The starting design was a 116-residue nanobody (VHH) directed at a gammaproteobacterial sensor histidine kinase, represented by a sequence that may be a single domain. All structures and binding effects were predicted by computation, and none was measured experimentally.

Target sequence: EEMRPVDLIAIIETIADDARDVGGTVGVDAPRSIVVHGRHLALKRALTNVVQNAVKYGGVADIRIRAEHGRARVCIADDGPGIPEDK

Starting nanobody: QVQLQESGGGLVQPGGSLRLSCAASGDDISRYRSGWYRQSPGKQRELVATIFSYGNTNHVYSVKGRFTISRENAKNAWYLQMNSLKPEDTGVYYCHAREFGGPGSWGQGTQVTVSS

The two are predicted to dock like this:
């Protein structure tokens, strides 16, 4: 998969909506838009796995996204044992 | 570390209402994700409702439309308004708070019994 501009917020909102549709508790605290350079499918798969694990094993996925000087920081917290918060 | 104490549980008939309160001390809960869990005999503790630090709320499917979580930062407290109670809502209700990236804190529980 080629690297390209990717709307990170759109990916996360899709993942959150999908998780909510099957009963997951997901919150997203993020700016309106962050564009990153990356592989769309690979990024979506990785974030989906983290979010789904947080919901399944930690009860909730609490997602915070911030733009930090040339990069985006994605943190995903839950109510259980540690799931990586930085992506 | 924040310390939590539940109140407001009790015995109520089906269709009735209760309001649970969670009072927090030792830290300001405005930065916390706050929630309610419940545990019925012989079952695992399960999430009921969450209010995120930024104010968004979520309720699990089985209570959506009947229960409402709310928070009063000025009183360092949050609440669960439980309407249209059913026998399957019976259990011990625990409040929970977790600062993002930090450990969670639990209350000791308050019993809710829905029975005729």
């Amino acid at each position: 998969e080629e690297m390209r501009p990717v709307d990170l917020i759109a990916i996360i909102e899709t993942i959150a909506d999908d998780a909510r549709d099957v009963g997951g508790t997901v919150g997203v605290d993020a700016p309106r838009s962050i564009v990153v350079h990356g592989r769309h499918l690979a990024l979506k798969r990785a974030l989906t796995n983290v979010v789904q694990n947080a919901v399944k094993y930690g009860g909730v996925a609490d997602i915070r996204i911030r733009a930090e000087h040339g990069r985006a920081r994605v943190c995903i917290a839950d109510d259980g044992p540690g799931i990586p918060e930085d992506k | 570390q924040v310390q939590l104490q539940e109140s407001g549980g009790g015995l109520v008939q089906p269709g009735g209402s209760l309001r649970l309160s969670c009072a927090a001390s030792g830290d300001d809960i405005s930065r916390y994700r706050s929630g309610w869990y419940r545990q019925s005999p012989g079952k695992q503790r399960e999430l009921v409702a969450t209010i995120f630090s930024y104010g968004n709320t979520n309720h699990v499917y089985s209570v959506k439309g009947r229960f409402t979580i709310s928070r009063e930062n000025a009183k360092n407290a949050w609440y669960l308004q439980m309407n249209s109670l059913k026998p399957e809502d019976t259990g011990v209700y625990y409040c929970h708070a977790r600062e993002f990236g930090g450990p969670g804190s639990w209350g000791q529980g308050t019993q809710v019994t829905v029975s005729s």

Residues are numbered sequentially along each chain, without an antibody numbering scheme. The nanobody sat against the target's strands and neighboring loops. In CDR2, F52 and Y54 covered the target strand from T25 to D29, and both reached target D62. In CDR3, F100 lay across target D62, R64, C75 and A77. Binder R33 in CDR1 formed salt bridges with target D62 and D79, and binder Y37, H96 and R98 also gathered around D79. Each trial was compared with the parent sequence, meaning the best design up to that point.

## Trial 1: R33H + F52N + F100E

R33 had paired with target D62 and D79, while F52 and F100 had supplied broad aromatic contacts. Replacing all three was predicted to destabilize the complex severely, and no reliable binding mode emerged. Losing a positive charge and two rings, while adding a carboxylate near target D62, could each have contributed.

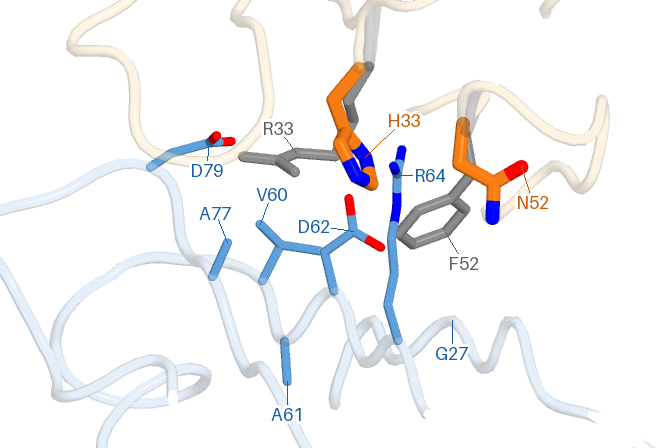
F52N and R33H, overlaid on the parent's pose near target V60, D62 and D79, with old side chains gray, new ones orange and target residues blue. Each close-up shows one of several predicted models, with close polar atoms joined by dashes; the discussion ignores those that don't recur across predictions.

## Trial 2: F52I + R98T + F100D

Alongside the two phenylalanines, this trial changed R98, which had hydrogen-bonded to the backbone of target D78 and G80. The variant was a much poorer predicted binder and could not be placed with confidence. Threonine probably lacked arginine's reach, and aspartate seemed ill suited to a partly nonpolar patch beside an acid.

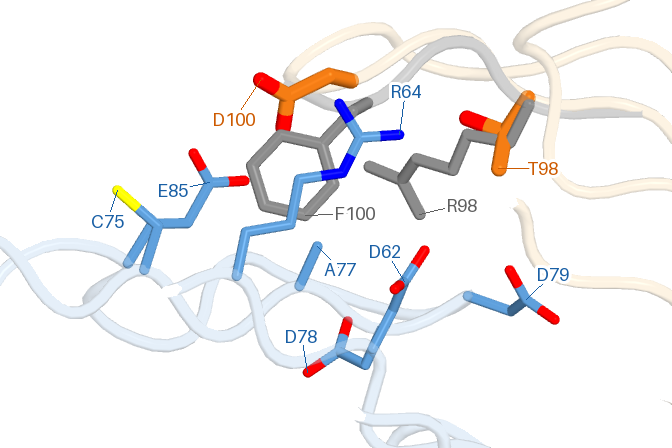
F100D and R98T, overlaid on the parent's pose near target D62, R64, D78 and D79.

## Trial 3: R33F + S53Y + F100Q

S53 had hydrogen-bonded to target R64, and R33 and F100 had both touched target D62. The prediction was for a greatly destabilized complex of uncertain geometry. Phenylalanine could not reproduce the salt bridges of R33, although the other replacements may have mattered as much.

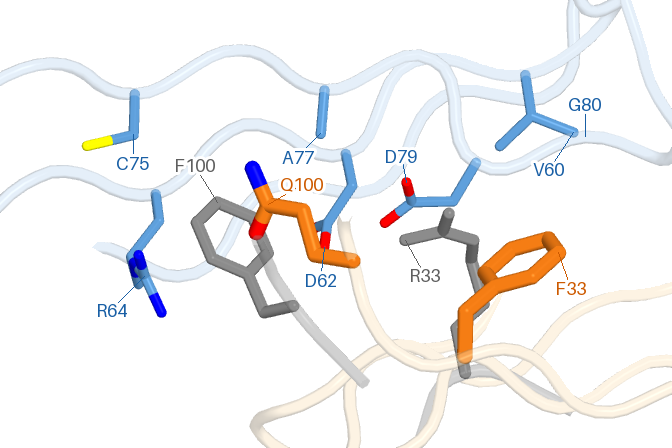
R33F and F100Q among target V60, D62, R64 and D79.

## Trial 4: F52N

F52 had rested on target T25, V26, G27, V60 and D62. This replacement alone gave a far poorer predicted binder with no dependable pose. Because glycine has no side chain, target G27 probably left a flat strand surface that a phenyl ring could cover and a small polar amide could not.

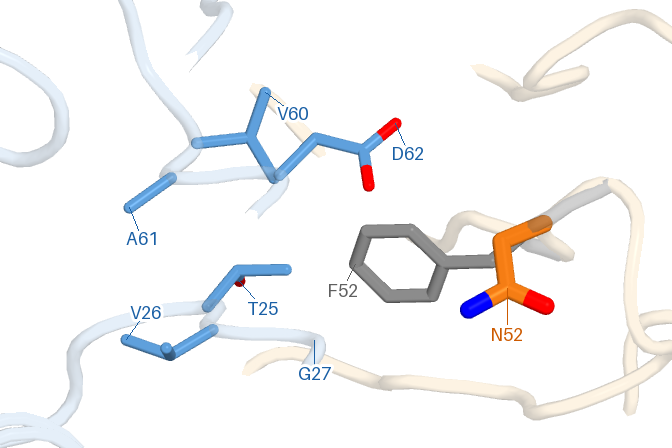
F52N, overlaid on the parent's pose near target T25, G27, V60 and D62.

## Trial 5: Y54R + R98S + F100R

Y54 had lain along target G27 to D29 and hydrogen-bonded to the V28 backbone and D62. R98 had held the target loop around D79, and F100 the patch around target A77. Together, the replacements were predicted to destabilize the complex sharply, leaving its arrangement unresolved. Added positive charge apparently did not offset the lost contacts, and R100 may have been repelled by target R64.

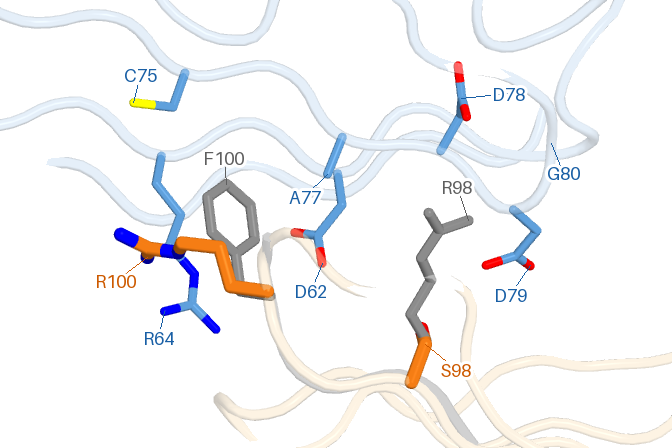
F100R and R98S, overlaid on the parent's pose near target D62, R64 and D79.

## Trial 6: S53N + H96F + G101L

S53 had bonded to target R64 and H96 had leaned on target D79, whereas G101 had made no consistent contact. This combination was predicted to stabilize the complex and became the parent sequence.

N53 and F96 kept their predecessors' partners, and L101 reached target C75. The pose shifted, bringing binder R45 against target I83, W106 against target P84 and Y54 against target R64. Binder R33 gave up some packing and a backbone hydrogen bond. Extra nonpolar contact was a plausible source of the gain, but no single replacement could be credited.

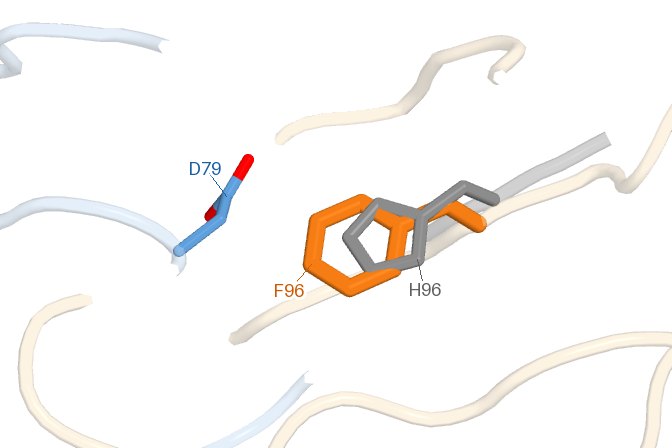
H96F beside target D79.

## Trial 7: R31D + Y54N + N56Q

Neither R31 nor N56 had engaged the target steadily. Y54 had packed along target G27 to D29 and against R64, with hydrogen bonds to the strand's backbone. The result was a better predicted binder, and all three replacements were carried forward.

D31 met target R64 through a salt bridge and a backbone hydrogen bond, and both N54 and Q56 bonded to the backbone of target V28. The pose moved again: binder N53 traded its hydrogen bond to target R64 for one to D29, and binder R45 left target I83. Better charge matching near R64 and amides along the strand may jointly have outweighed the loss of the tyrosine ring.

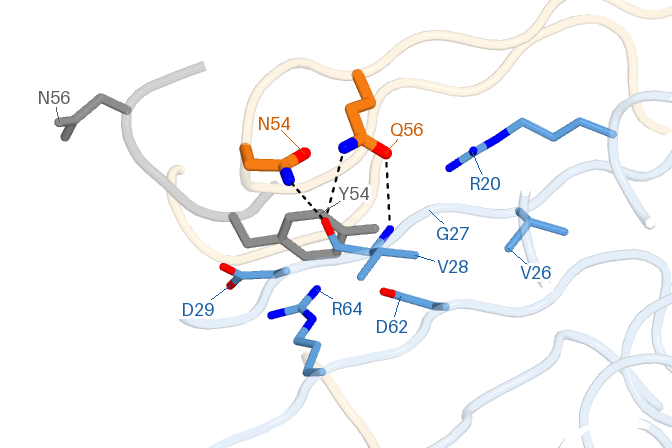
Y54N and N56Q near target G27, V28 and D29.

## Trial 8: F52L + N53D + L101F

F52 still covered the surface around target G27, N53 linked target D29 and R64, and L101 touched target C75 and A77. Predicted binding was much poorer, and the nanobody found no convincing position. Leucine may have lacked the flat shape needed at 52, while D53 would have faced a like charge on target D29.

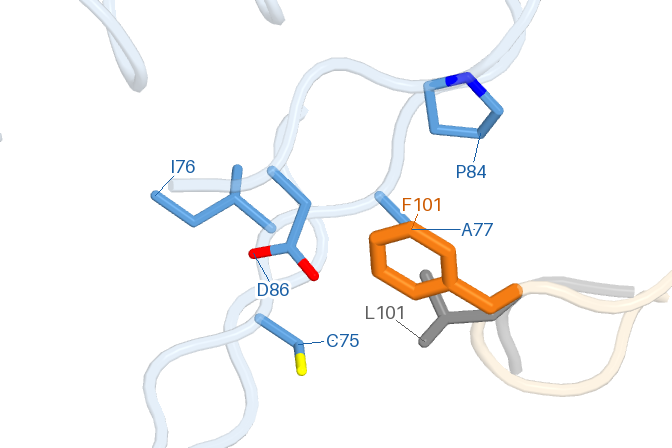
L101F, overlaid on the parent's pose near target C75, A77 and P84.

## Trial 9: R33Y + F52D + F96V

R33 had paired with target D62 and D79, F96 had rested on D79, and F52 had spanned target T25 to G27, V60 and D62. A large destabilization was predicted, with no trustworthy pose. Removing a cation and adding an acid near target D62 probably worsened the charge match, on top of the lost ring contacts.

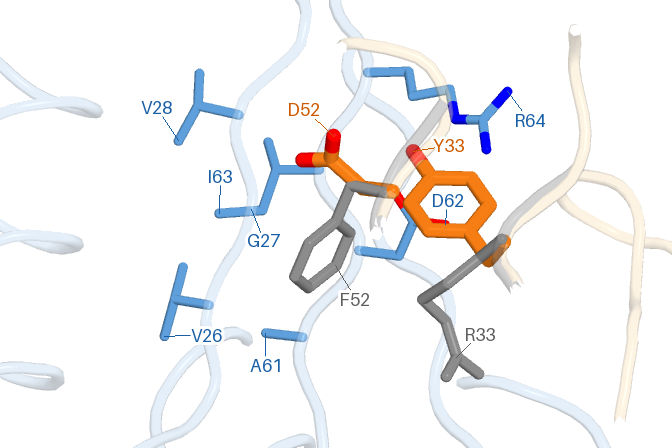
R33Y and F52D, overlaid on the parent's pose near target G27, D62 and R64.

## Trial 10: E99K

E99 in CDR3 had no persistent partner on the target. Reversing its charge left predicted stability essentially unchanged, and the parent sequence was retained. K99 found no partner either, suggesting that charge mattered little at a position outside the interface.

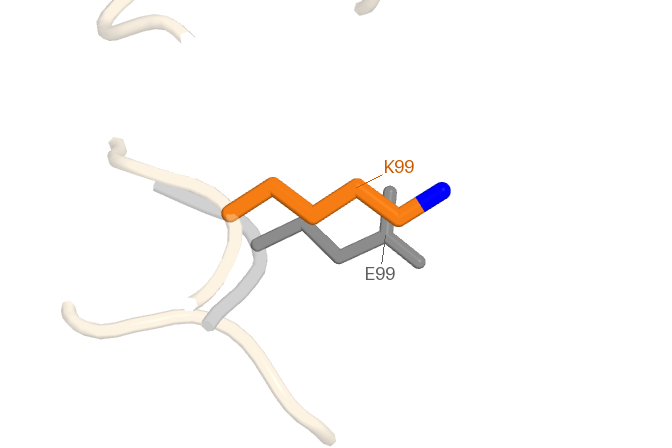
E99K, with no target residue near enough to be drawn.

## Trial 11: S34L

S34 in CDR1 had likewise made no steady target contact. The leucine variant was a better predicted binder and became the parent sequence. L34 also stayed clear of the target. Elsewhere, binder R98 gained packing on target D79, while R33 lost its packing on target D62 and Y37 its hydrogen bond to D79. These contacts did not clearly explain the gain, which may have arisen from packing within the nanobody.

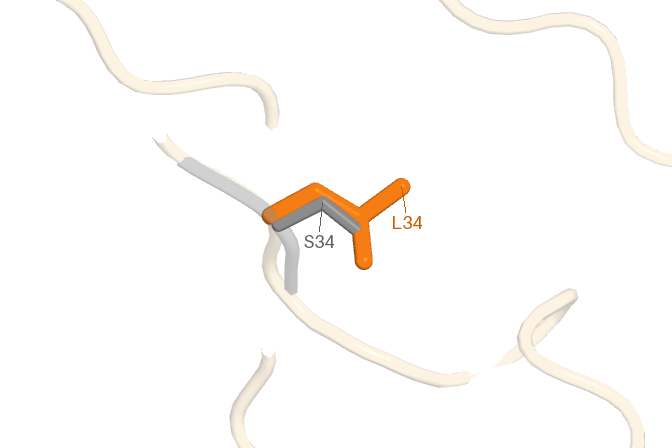
S34L, with no target residue within drawing range.

## Trial 12: F100I

F100 had spanned target D62, R64, C75 and A77. Isoleucine was predicted to destabilize the complex substantially. It kept three of those partners but missed C75. Binder Q56 also lost its bond to target V28, and binder R98 lost its salt bridge to target D79, although a few contacts formed elsewhere. Hydrophobicity alone was apparently insufficient, and the breadth of the phenyl ring probably mattered.

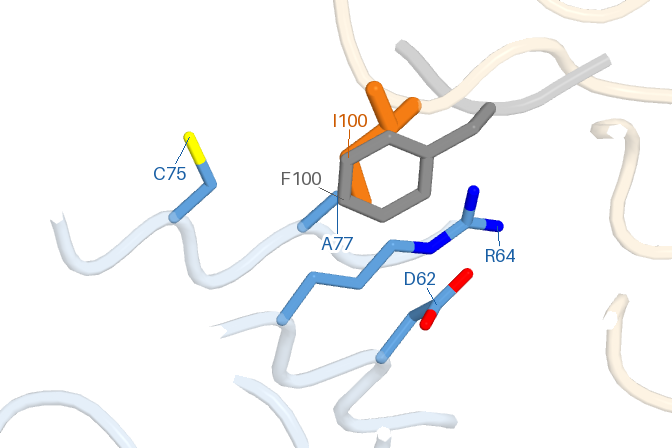
F100I against target D62, R64, C75 and A77.

## Trial 13: D31G + F52D + R98K

D31 had bonded through the backbone to target R64, F52 had covered target G27, and R98 had paired with target D79. This was a far poorer predicted binder, lacking a well-defined pose. The acid at 52 could have sufficed to explain it, so the trial said little about glycine at 31 or lysine at 98.

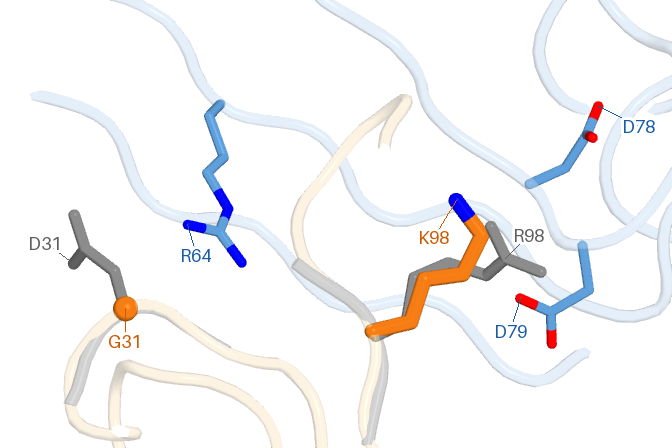
R98K and D31G, overlaid on the parent's pose near target R64, D78 and D79.

## Trial 14: N53Q + N54V + Q56G

N53 had hydrogen-bonded to target D29, and N54 and Q56 to the backbone of target V28. The three replacements were predicted to destabilize the complex markedly. Q53 bonded to both target D29 and R64, but V54 merely rested on D29 and G56 had no lasting contact. Losing both hydrogen bonds to V28 was the likely cost, since neither valine nor glycine has a side chain able to form them.

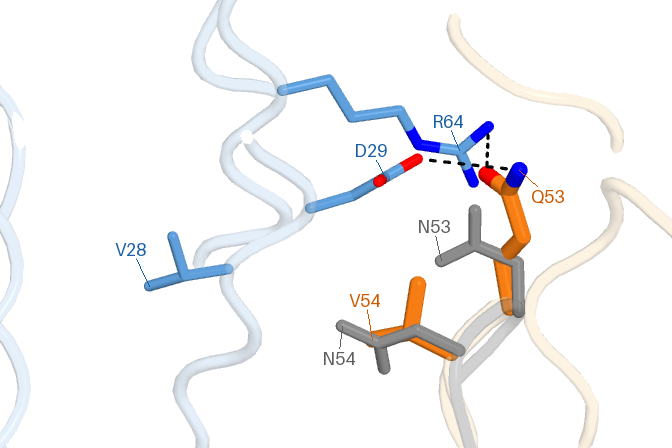
N53Q and N54V near target V28, D29 and R64.

## Trial 15: D31H + T50Y + N58T

D31 had bonded to target R64 and N58 to target T25, which T50 had only grazed. The variant emerged as a much poorer predicted binder. Y50 reached target T25, V60 and D79, but H31 lost contact and T58 kept only its packing. In the shifted pose, binder R33 lost its salt bridge to target D79 and approached the like-charged target R64. The bulky tyrosine may have won its contacts by displacing better ones.

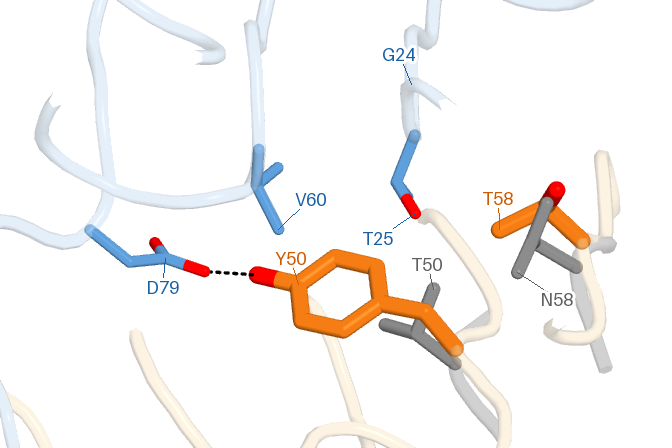
T50Y and N58T near target T25, V60 and D79.

## Trial 16: Y32H + F52R + N58F

Y32 had just brushed target R64, while F52 and N58 had shared target T25. The complex was predicted to be strongly destabilized, and its geometry could not be assigned. Despite the nearby target D62, arginine probably made a poor substitute for the ring at 52, and F58 could offer no side-chain hydrogen bond.

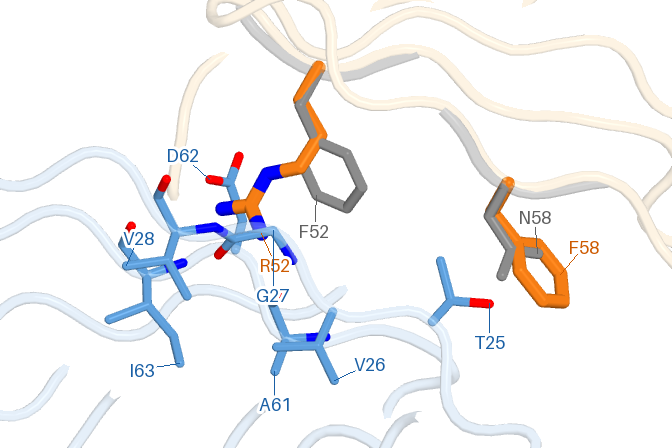
F52R and N58F, overlaid on the parent's pose near target T25, G27 and D62.

## Trial 17: F52S + N54F + F96N

F52 had covered target G27 and its neighbors, N54 had bonded to target V28, and F96 had lain against target D79. These replacements yielded a far poorer predicted binder without a credible pose. Serine presumably left the flat strand surface uncovered, and a ring at 54 did not appear to compensate.

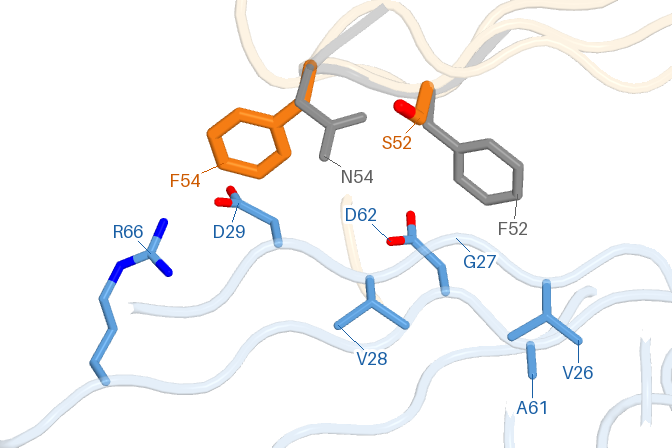
F52S and N54F, overlaid on the parent's pose near target G27, V28 and D29.

## Trial 18: N58Q + F100Y + L101K

N58 had bonded to target T25, and F100 and L101 had shared target C75 and A77. The combination was predicted to destabilize the complex considerably. Q58 reached target R20 and bonded to the G24 and V26 backbone. Y100 kept the ring's packing and added backbone bonds to target D62, C75 and I76, while K101 scarcely reached C75. Lost leucine packing or the cost of burying polar groups may have outweighed the new bonds, though the contacts left the size of the loss unexplained.

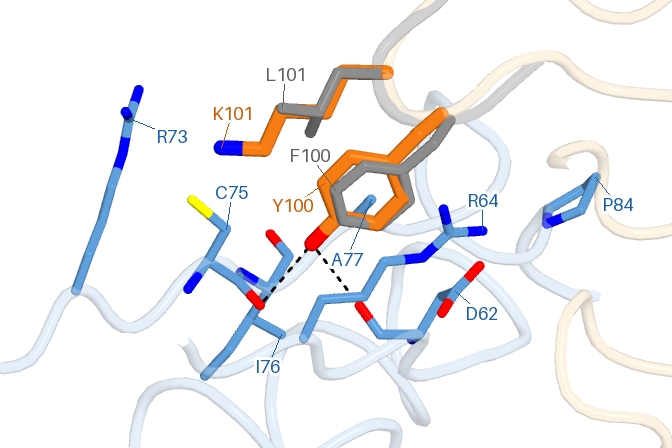
F100Y and L101K near target D62, C75, I76 and A77.

## Trial 19: Y32S + F52Y + F100Y

Y32 had lightly touched target R64, and the two phenylalanines had occupied the patches on either side of target D62. Predicted binding was far poorer than for the parent sequence. S32 made no steady contact, and the pose shifted. Both tyrosines formed hydrogen bonds, but Y52 left target T25, V26 and V60, and Y100 left target C75 and A77. Binder D31 and N54 also lost their bonds. The hydroxyls may have drawn the rings toward polar partners at the expense of fit.

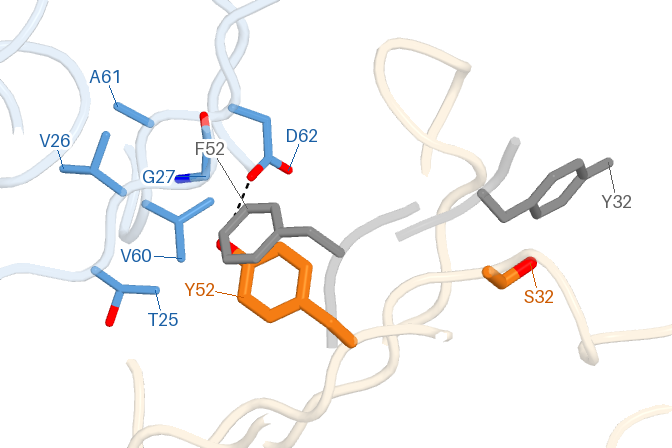
F52Y and Y32S near target T25, G27, V60 and D62.

## The resulting design

The best design was that of trial 11, carrying R31D + S34L + S53N + Y54N + N56Q + H96F + G101L. It was a far better predicted binder than the starting nanobody, and its interface was modelled with confidence.

Final nanobody: QVQLQESGGGLVQPGGSLRLSCAASGDDISDYRLGWYRQSPGKQRELVATIFNNGQTNHVYSVKGRFTISRENAKNAWYLQMNSLKPEDTGVYYCFAREFLGPGSWGQGTQVTVSS

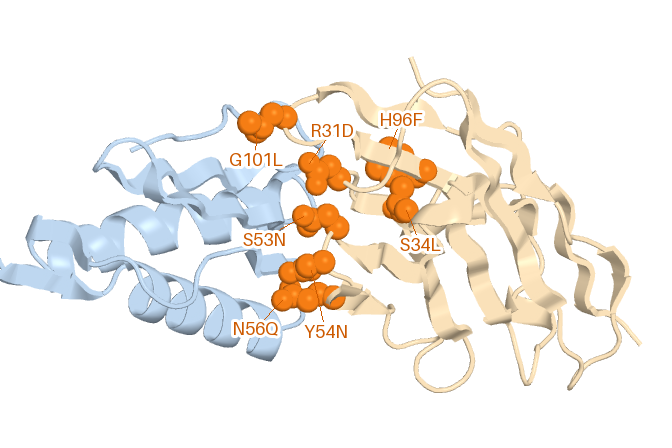
The whole final complex, with the target pale blue, the binder pale orange and side chains that differ from the start as orange spheres.

## What the predictions favored

The predictions favored phenylalanine at binder position 52, over target T25 to G27, V60 and D62, and at 100, over target D62, R64, C75 and A77. These were the best-supported requirements, as a single replacement at either caused a large predicted loss.

Around these rings, the evidence came from combined replacements. The favored pattern placed amides at binder 53, 54, 56 and 58, bonding to target D29, the V28 backbone and T25. It also included D31 near target R64, L101 on target C75 and A77, and R33, F96 and R98 around target D79. Away from the interface, leucine was preferred to serine at binder 34, and position 99 tolerated either charge.

The changes to avoid were smaller, polar or charged side chains in place of either ring, removal of the hydrogen bonds to target V28, and probably bulk at binder 50. Even variants with tyrosine at 52 or 100 fared poorly in the predictions, where added hydrogen bonds did not make up for disturbed packing.